User: The target is the IrrE N-terminal-like domain-containing protein from Bifidobacteriaceae.

Target sequence: MGLSIVSRDLPRDICGLYDDRHRLILLADWLSQRQRRCTLCHELIHARHHDPGCGTRYGIKCERRCRRETALALISPVDYGMAEEVYEGNTWMMAVELGVTVQVLSDYRQLLYDSGVCVQ

Starting binder: NPSIKEIIDIIFKYIKFFRDGKKKGELSNEEIKELADKVMAKFAPELSPELIELFSKSFKSITQ

Predicted complex (target, then binder):
Amino acid sequence: MGLSIVSRDLPRDICGLYDDRHRLILLADWLSQRQRRCTLCHELIHARHHDPGCGTRYGIKCERRCRRETALALISPVDYGMAEEVYEGNTWMMAVELGVTVQVLSDYRQLLYDSGVCVQ
Amino acid sequence: NPSIKEIIDIIFKYIKFFRDGKKKGELSNEEIKELADKVMAKFAPELSPELIELFSKSFKSITQ
């Protein structure tokens, strides 16, 4: 049983969703290229973990893990460092350069902050 | 029995039909709510909670 991926005209506040019962990913068909790349990666990570639906305490935990894994999958430390130097921390320019959404970049920065704090 | 992909396609066709019918003045908000409830009741056993939430939101947005 394989994974199905379909694009449909979803409500404007829903970029994508993963349905583990049917091994199905739905993506909004109005996403920009960067939004589609990030959204698809996010849903593929849910699929890899066979994550259940959201709305429970476990769903919140799964979503946090998925956001972390998405950021790590789409942003390499080398590319981040180079973009930081070139654009001097400009969030929009860095997100465009890295090929991600501002949200994914923000999640990556949070991971760096948390890792630095934990290392200490 | 239809596949989940066919069911999804059927429900999105209903959403489009109701949206068009409202825009043309052929369907009232009350009629759309009643018909949407029937569509959801018909397909709910085949739908995951995620899909139920998605389609319910989609139908609700037509009447708001």

Every structure and effect here rests on a model's prediction of the interface, not on measurement.

What does Gly21Gln do in the binder?

Reply: Predicted binding is about the same. Position 21 lies in the binder's first helix and makes no consistent contact with the target as either glycine or glutamine. The starting design remains the running best.

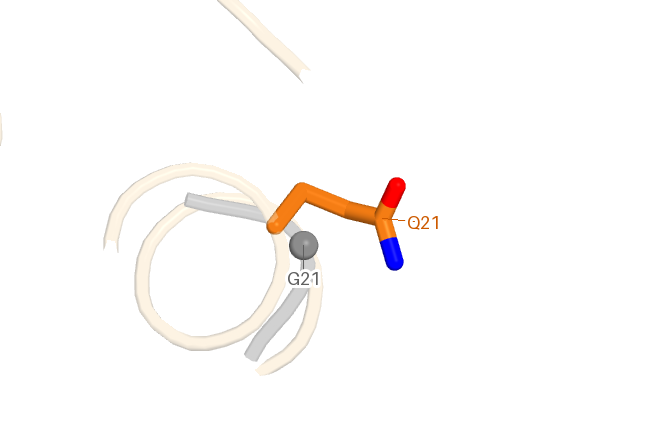
Gly21Gln has no target residue near enough to draw; close-ups show the old side chain in gray, the new one in orange and target residues in blue. Throughout, dashed lines are the polar contacts of just the one model drawn; the text goes by what most predictions agree on, which may be fewer bonds.

User: What about Lys5Ile?

Reply: Predicted affinity increases. In the first helix, Lys5 hydrogen-bonds to target Ser4, whereas isoleucine lightly brushes target Val6 and Arg8. Binder Phe12 also loses its contact with target Leu10. A branched, nonpolar side chain may suit the target strand around Val6, though such light contact explains little. Ile5 joins the running best.

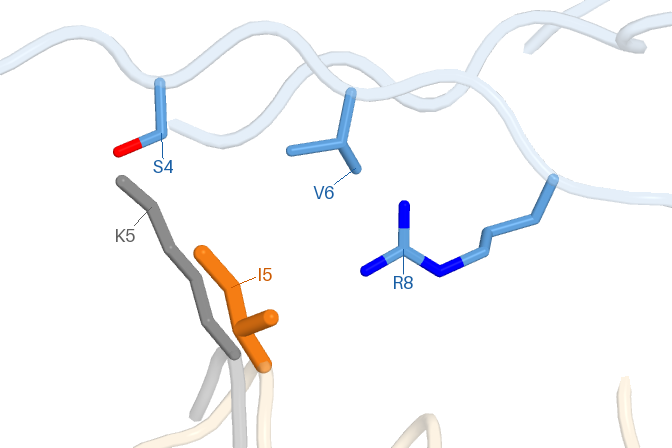
Lys5Ile beside target Ser4, Val6 and Arg8.

User: How do Leu47Gln and Glu50Phe fare together?

Reply: The pair ranks far lower and is dropped. In the third helix, Glu50 sits near the like-charged target Asp19 but hydrogen-bonds to the backbone of target Gly53. Phenylalanine cannot make that bond and lies against target Leu17 and Tyr18 instead. Binder loop residue 47 keeps its backbone hydrogen bond to target Arg21, while binder Pro45 loses its own. Either substitution could be responsible.

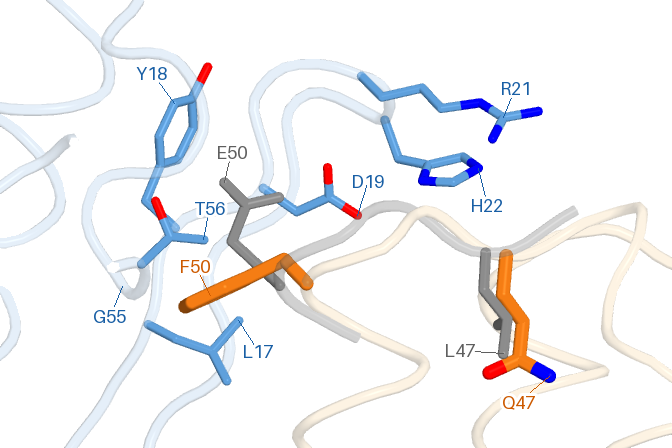
Leu47Gln and Glu50Phe, with target residues including Leu17, Tyr18, Asp19 and Arg21.

User: And Ile4Val with Leu51Ile?

Reply: Predicted binding is weaker, so neither is kept. Position 4 in the first helix still rests on target His22, and position 51 in the third on target Asp19. Binder Ile5 and Leu54 even gain contacts with target Leu24 and Ile14, respectively, so the contacts do not explain the decline.

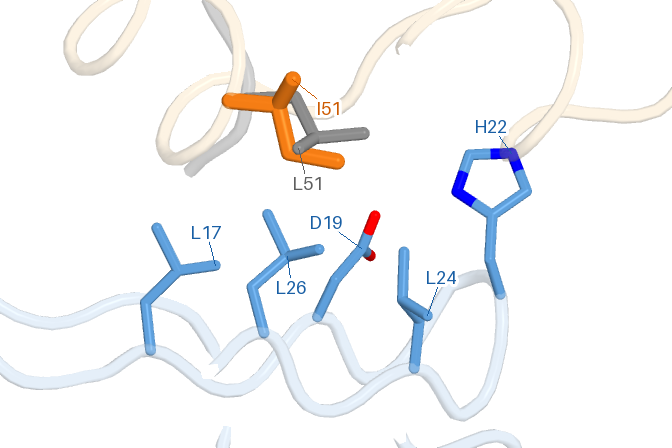
Leu51Ile among target Leu17, Asp19, His22, Leu24 and Leu26.

User: What happens with Glu46Asp?

Reply: Predicted affinity is essentially unchanged, and the running best stands. This residue ends the second helix and has a backbone hydrogen bond with target His22. The bond survives with the shorter acid, which probably explains the tolerance.

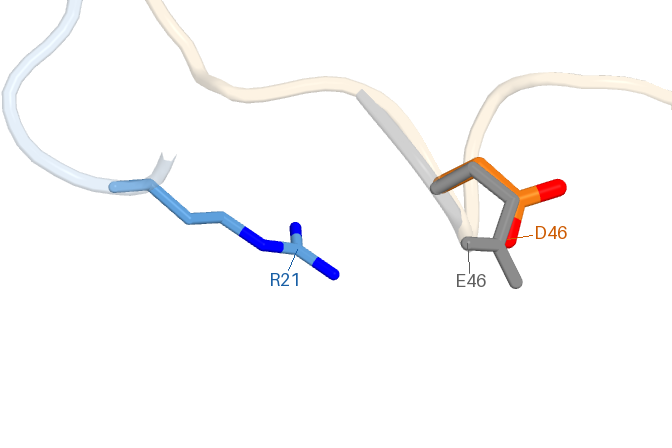
Glu46Asp near target Arg21.

User: What does Ile4Thr do?

Reply: This is expected to be a much weaker binder, so Ile4 stays. Threonine touches target His22 as isoleucine does, but it is smaller and carries a hydroxyl. The histidine ring may need a larger nonpolar surface against it, which would also fit the earlier step containing valine.

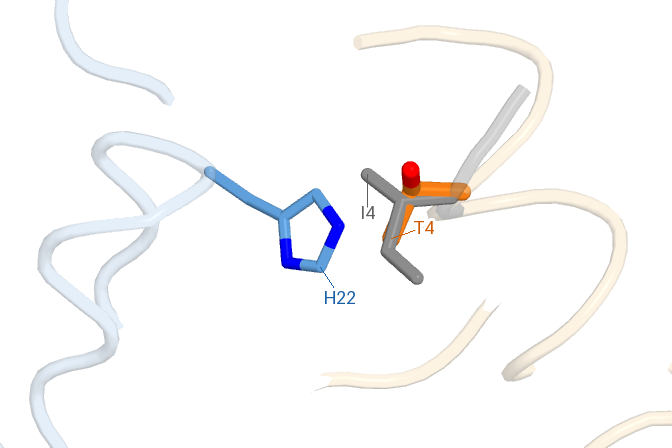
Ile4Thr next to target His22.

User: And Ile4Lys at the same position?

Reply: Predicted affinity decreases sharply, and lysine is not kept. Where isoleucine rests against target His22, this variant cannot be placed reliably, so its contacts are unknown. A flexible, charged side chain is plausibly a poor replacement for compact hydrophobic packing.

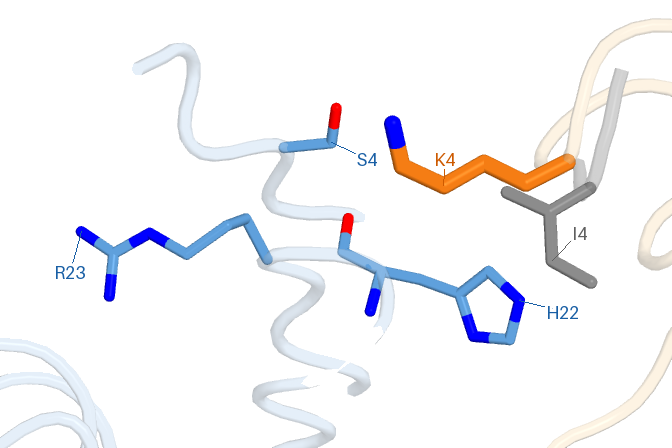
Ile4Lys with target Ser4, His22 and Arg23.

User: How about Ile4Glu with Ser48Asp?

Reply: Predicted binding is far weaker, and both are discarded. In the running best, Ile4 meets target His22, while Ser48 in the binder's loop hydrogen-bonds to target Asp19 and lies against target Arg21. The variant has no dependable pose. Charge at position 4 or an acid facing target Asp19 could each be costly, but this step cannot separate them.

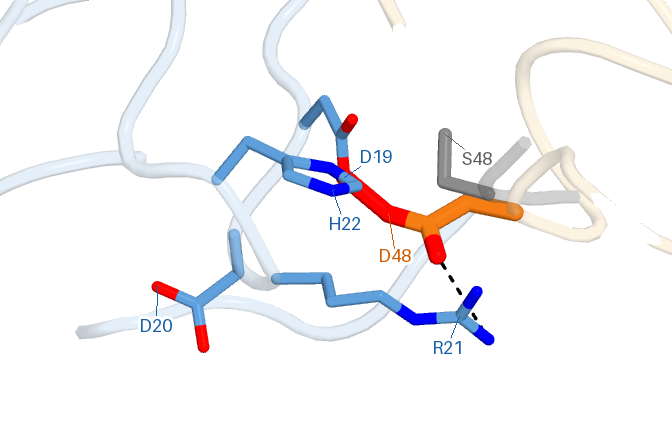
Ser48Asp with target Asp19, Asp20, Arg21 and His22.

User: What comes of Asp9Ala and Leu47Gln?

Reply: The design ranks much lower and is set aside. Its placement is uncertain, but alanine cannot form the salt bridge that Asp9, in the first helix, makes with target Arg8. Leu47, which has a backbone bond to target Arg21, was also replaced in an earlier low-ranking pair, so the salt bridge cannot take all the blame.

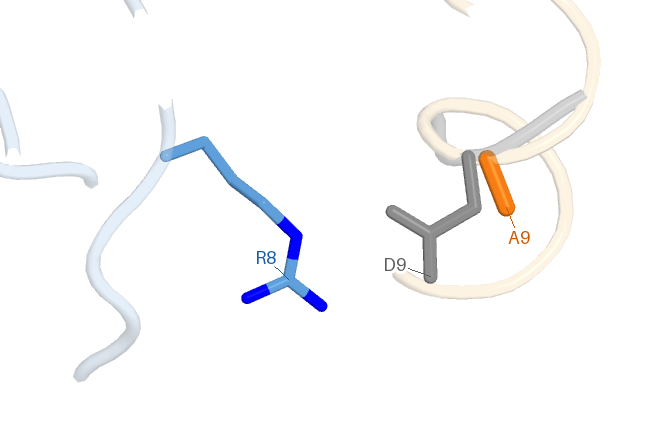
Asp9Ala laid onto the earlier design's pose, beside target Arg8.

User: What about Ile8Trp, Phe12Arg and Ser48His together?

Reply: Predicted affinity is far lower, and none carries forward. Beforehand, Ile8 in the first helix grazes target Leu24 and Leu26, nearby Phe12 leans on target Arg8, and Ser48 bonds to target Asp19. No reliable arrangement emerges afterward. Crowding by the larger rings and repulsion between binder Arg12 and target Arg8 are both possible causes.

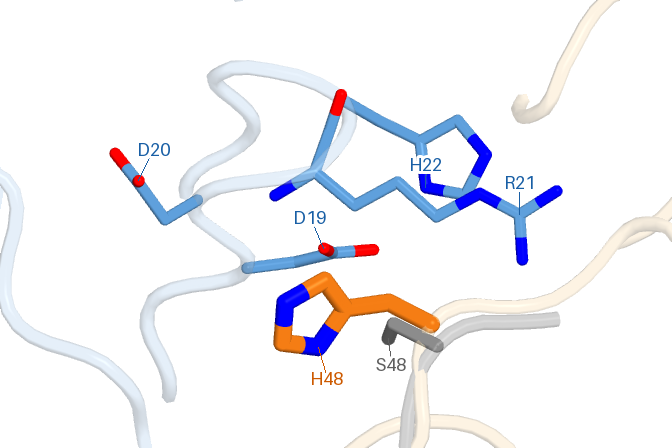
Ser48His laid onto the earlier design's pose, with target Asp19, Asp20, Arg21 and His22.

User: How do Ser58Leu and Ser61Glu fare?

Reply: Predicted binding is stronger, and both enter the running best. In the third helix, Ser58 hardly reaches target Pro11, whereas leucine packs against its nonpolar ring. Binder Lys57 also picks up contact with that proline, and binder Ile5 with target Val6. Position 61 goes from no lasting contact to a glutamate near the like-charged target Asp13. That makes leucine the likelier contributor, although it is not tested alone.

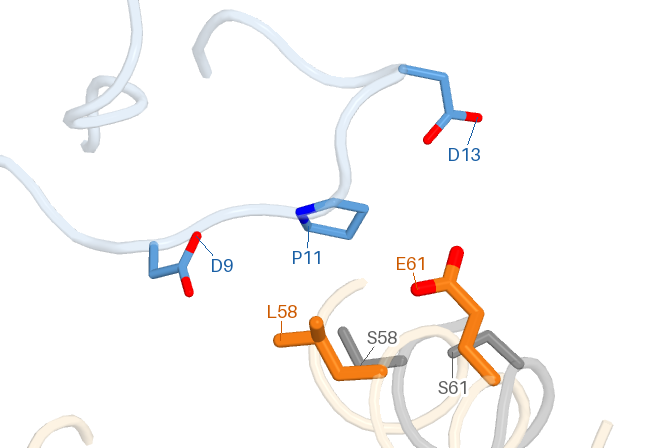
Ser58Leu and Ser61Glu with target Asp9, Pro11 and Asp13.

User: What follows from Ile8Asn with Glu46Asp?

Reply: Predicted affinity decreases, leaving the running best as it is. Position 8 trades a faint contact with target Leu24 for a hydrogen bond to target Arg8, and binder Ile5 comes off target Val6. Position 46 keeps its backbone bond to target His22. Since Glu46Asp alone was about neutral, the polar asparagine is the more likely cause.

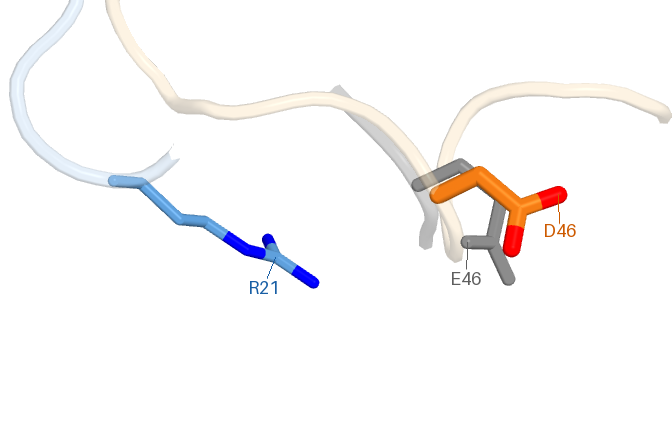
Glu46Asp beside target Arg21.

User: And Phe17Glu, Asp20Glu and Leu58Met?

Reply: This is expected to be a stronger binder, and it becomes the running best. Positions 17 and 20 in the first helix have no stable target contact before or after. Methionine, like leucine, rests on target Pro11. Its flexibility might improve the fit, but the contacts do not show which substitution matters.

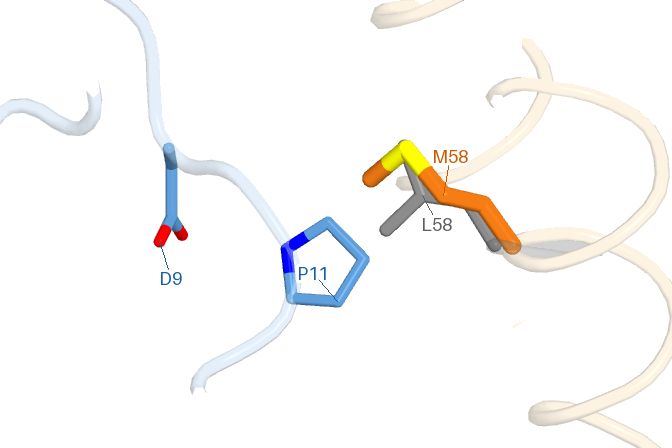
Leu58Met with target Asp9 and Pro11.

User: What do Leu47Ser and Met58Glu do?

Reply: They rank far lower and are not retained. Position 47 keeps its backbone bond to target Arg21, and position 58 still touches target Pro11. Elsewhere, binder Pro45 loses its bond to target Arg21, Ile5 leaves target Val6, and Phe12 replaces Leu54 against target Leu10. Leucine may help shape the binder's loop, and a charge may suit the proline poorly, but the effects are entangled.

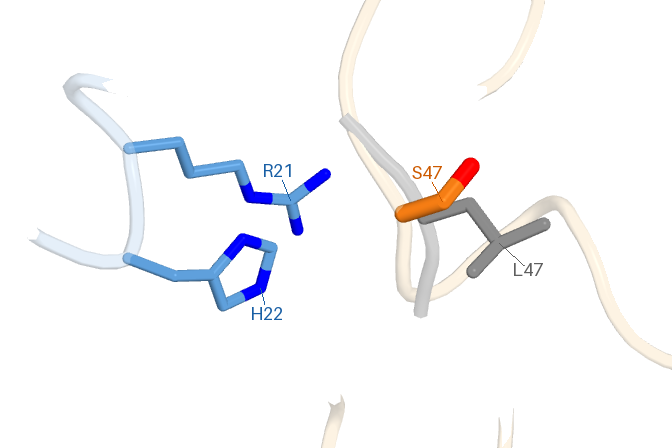
Leu47Ser near target Arg21 and His22.

User: What about Ser48Glu alone?

Reply: Predicted binding is much weaker, so Ser48 stays. Glutamate gains a salt bridge with target Arg21, but replaces serine's hydrogen bond to target Asp19 with a close approach of two negative charges. Binder Leu47 loses its backbone bond to target Arg21, and binder Glu50 shifts its hydrogen bond from the backbone of target Gly53 to that of Cys54. The salt bridge apparently cannot make up for losing a small hydrogen-bond donor here.

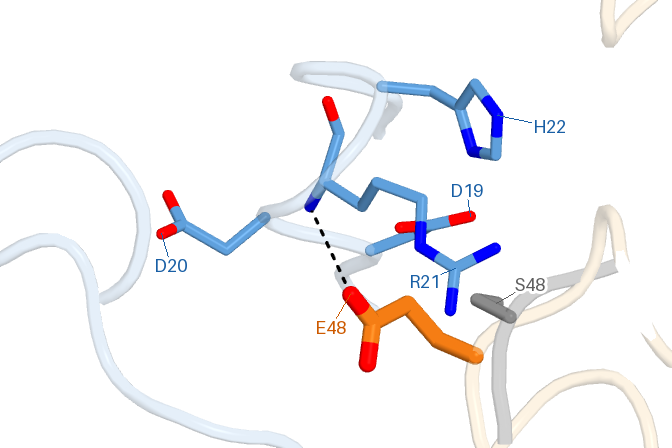
Ser48Glu with target Asp19, Asp20, Arg21 and His22.

User: How does Glu61Leu compare?

Reply: It ranks about level, and the running best keeps Glu61. Leucine removes the charge near target Asp13 and settles against target Pro11. Both look helpful chemically, so the flat outcome suggests that this position near the binder's end contributes little.

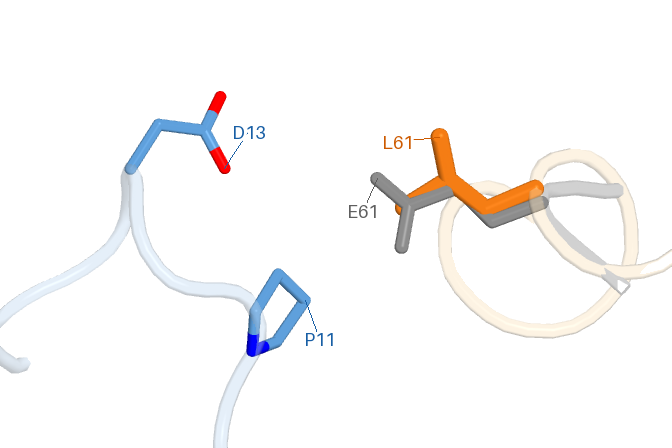
Glu61Leu beside target Pro11 and Asp13.

User: And Glu46Asp with Ser48Tyr?

Reply: Predicted affinity is much lower, and neither is adopted. Tyrosine lies against target Asp19 and Arg21 without serine's hydrogen bond, and position 46 now only skims target His22. Binder Pro45 and Leu47 lose their backbone bonds to target Arg21, and Ile5 loses target Val6. Given that Glu46Asp alone was tolerated, the bulky ring probably displaces the binder's loop.

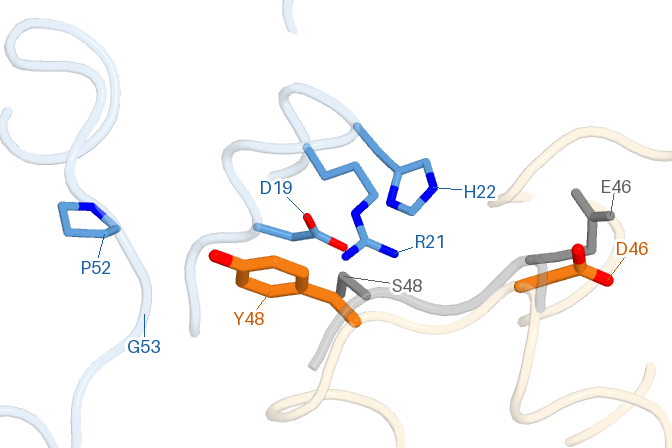
Ser48Tyr and Glu46Asp, with target residues including Asp19, Arg21 and His22.

User: Which design is best overall?

Reply: It carries Lys5Ile, Phe17Glu, Asp20Glu, Ser58Met and Ser61Glu, and its predicted binding is far stronger than the starting design's, with a confidently modelled interface.

Final binder: NPSIIEIIDIIFKYIKEFREGKKKGELSNEEIKELADKVMAKFAPELSPELIELFSKMFKEITQ

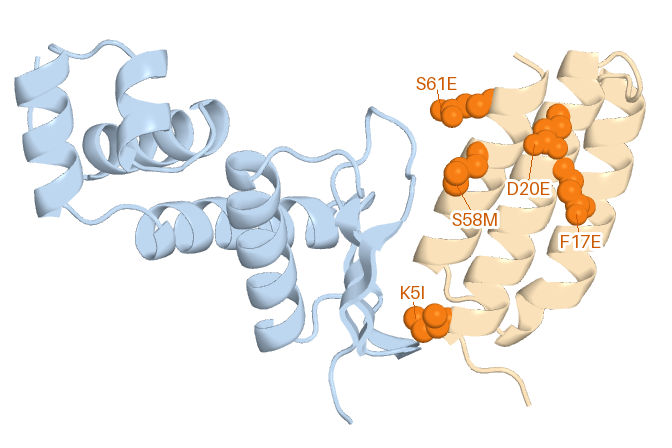
The whole final complex, with the target in pale blue, the binder in pale orange and side chains that differ from the start as orange spheres.

User: What does this target want from a binder?

Reply: The predictions favor nonpolar side chains early in the first helix, with Ile4 against target His22 and Ile5 against target Val6. They also favor a small hydrogen-bond donor, Ser48, facing target Asp19, alongside backbone bonds from binder residues 45 to 47 to target Arg21 and His22. Single substitutions support the choices at positions 4, 5 and 48.

Combined steps suggest methionine or leucine at 58 over target Pro11, and keeping Ile8, Leu47, Glu50 by target Gly53, and Asp9 and Phe12 by target Arg8. Binder Leu54 packs among target Leu10, Pro11 and Leu17, and Lys57 forms a salt bridge with target Asp13, though neither is varied.

The predictions argue against polar or charged residues at binder position 4 and acidic or bulky ones at 48. Less firmly, they disfavor polar residues at 8 and 47 and an acid at 58.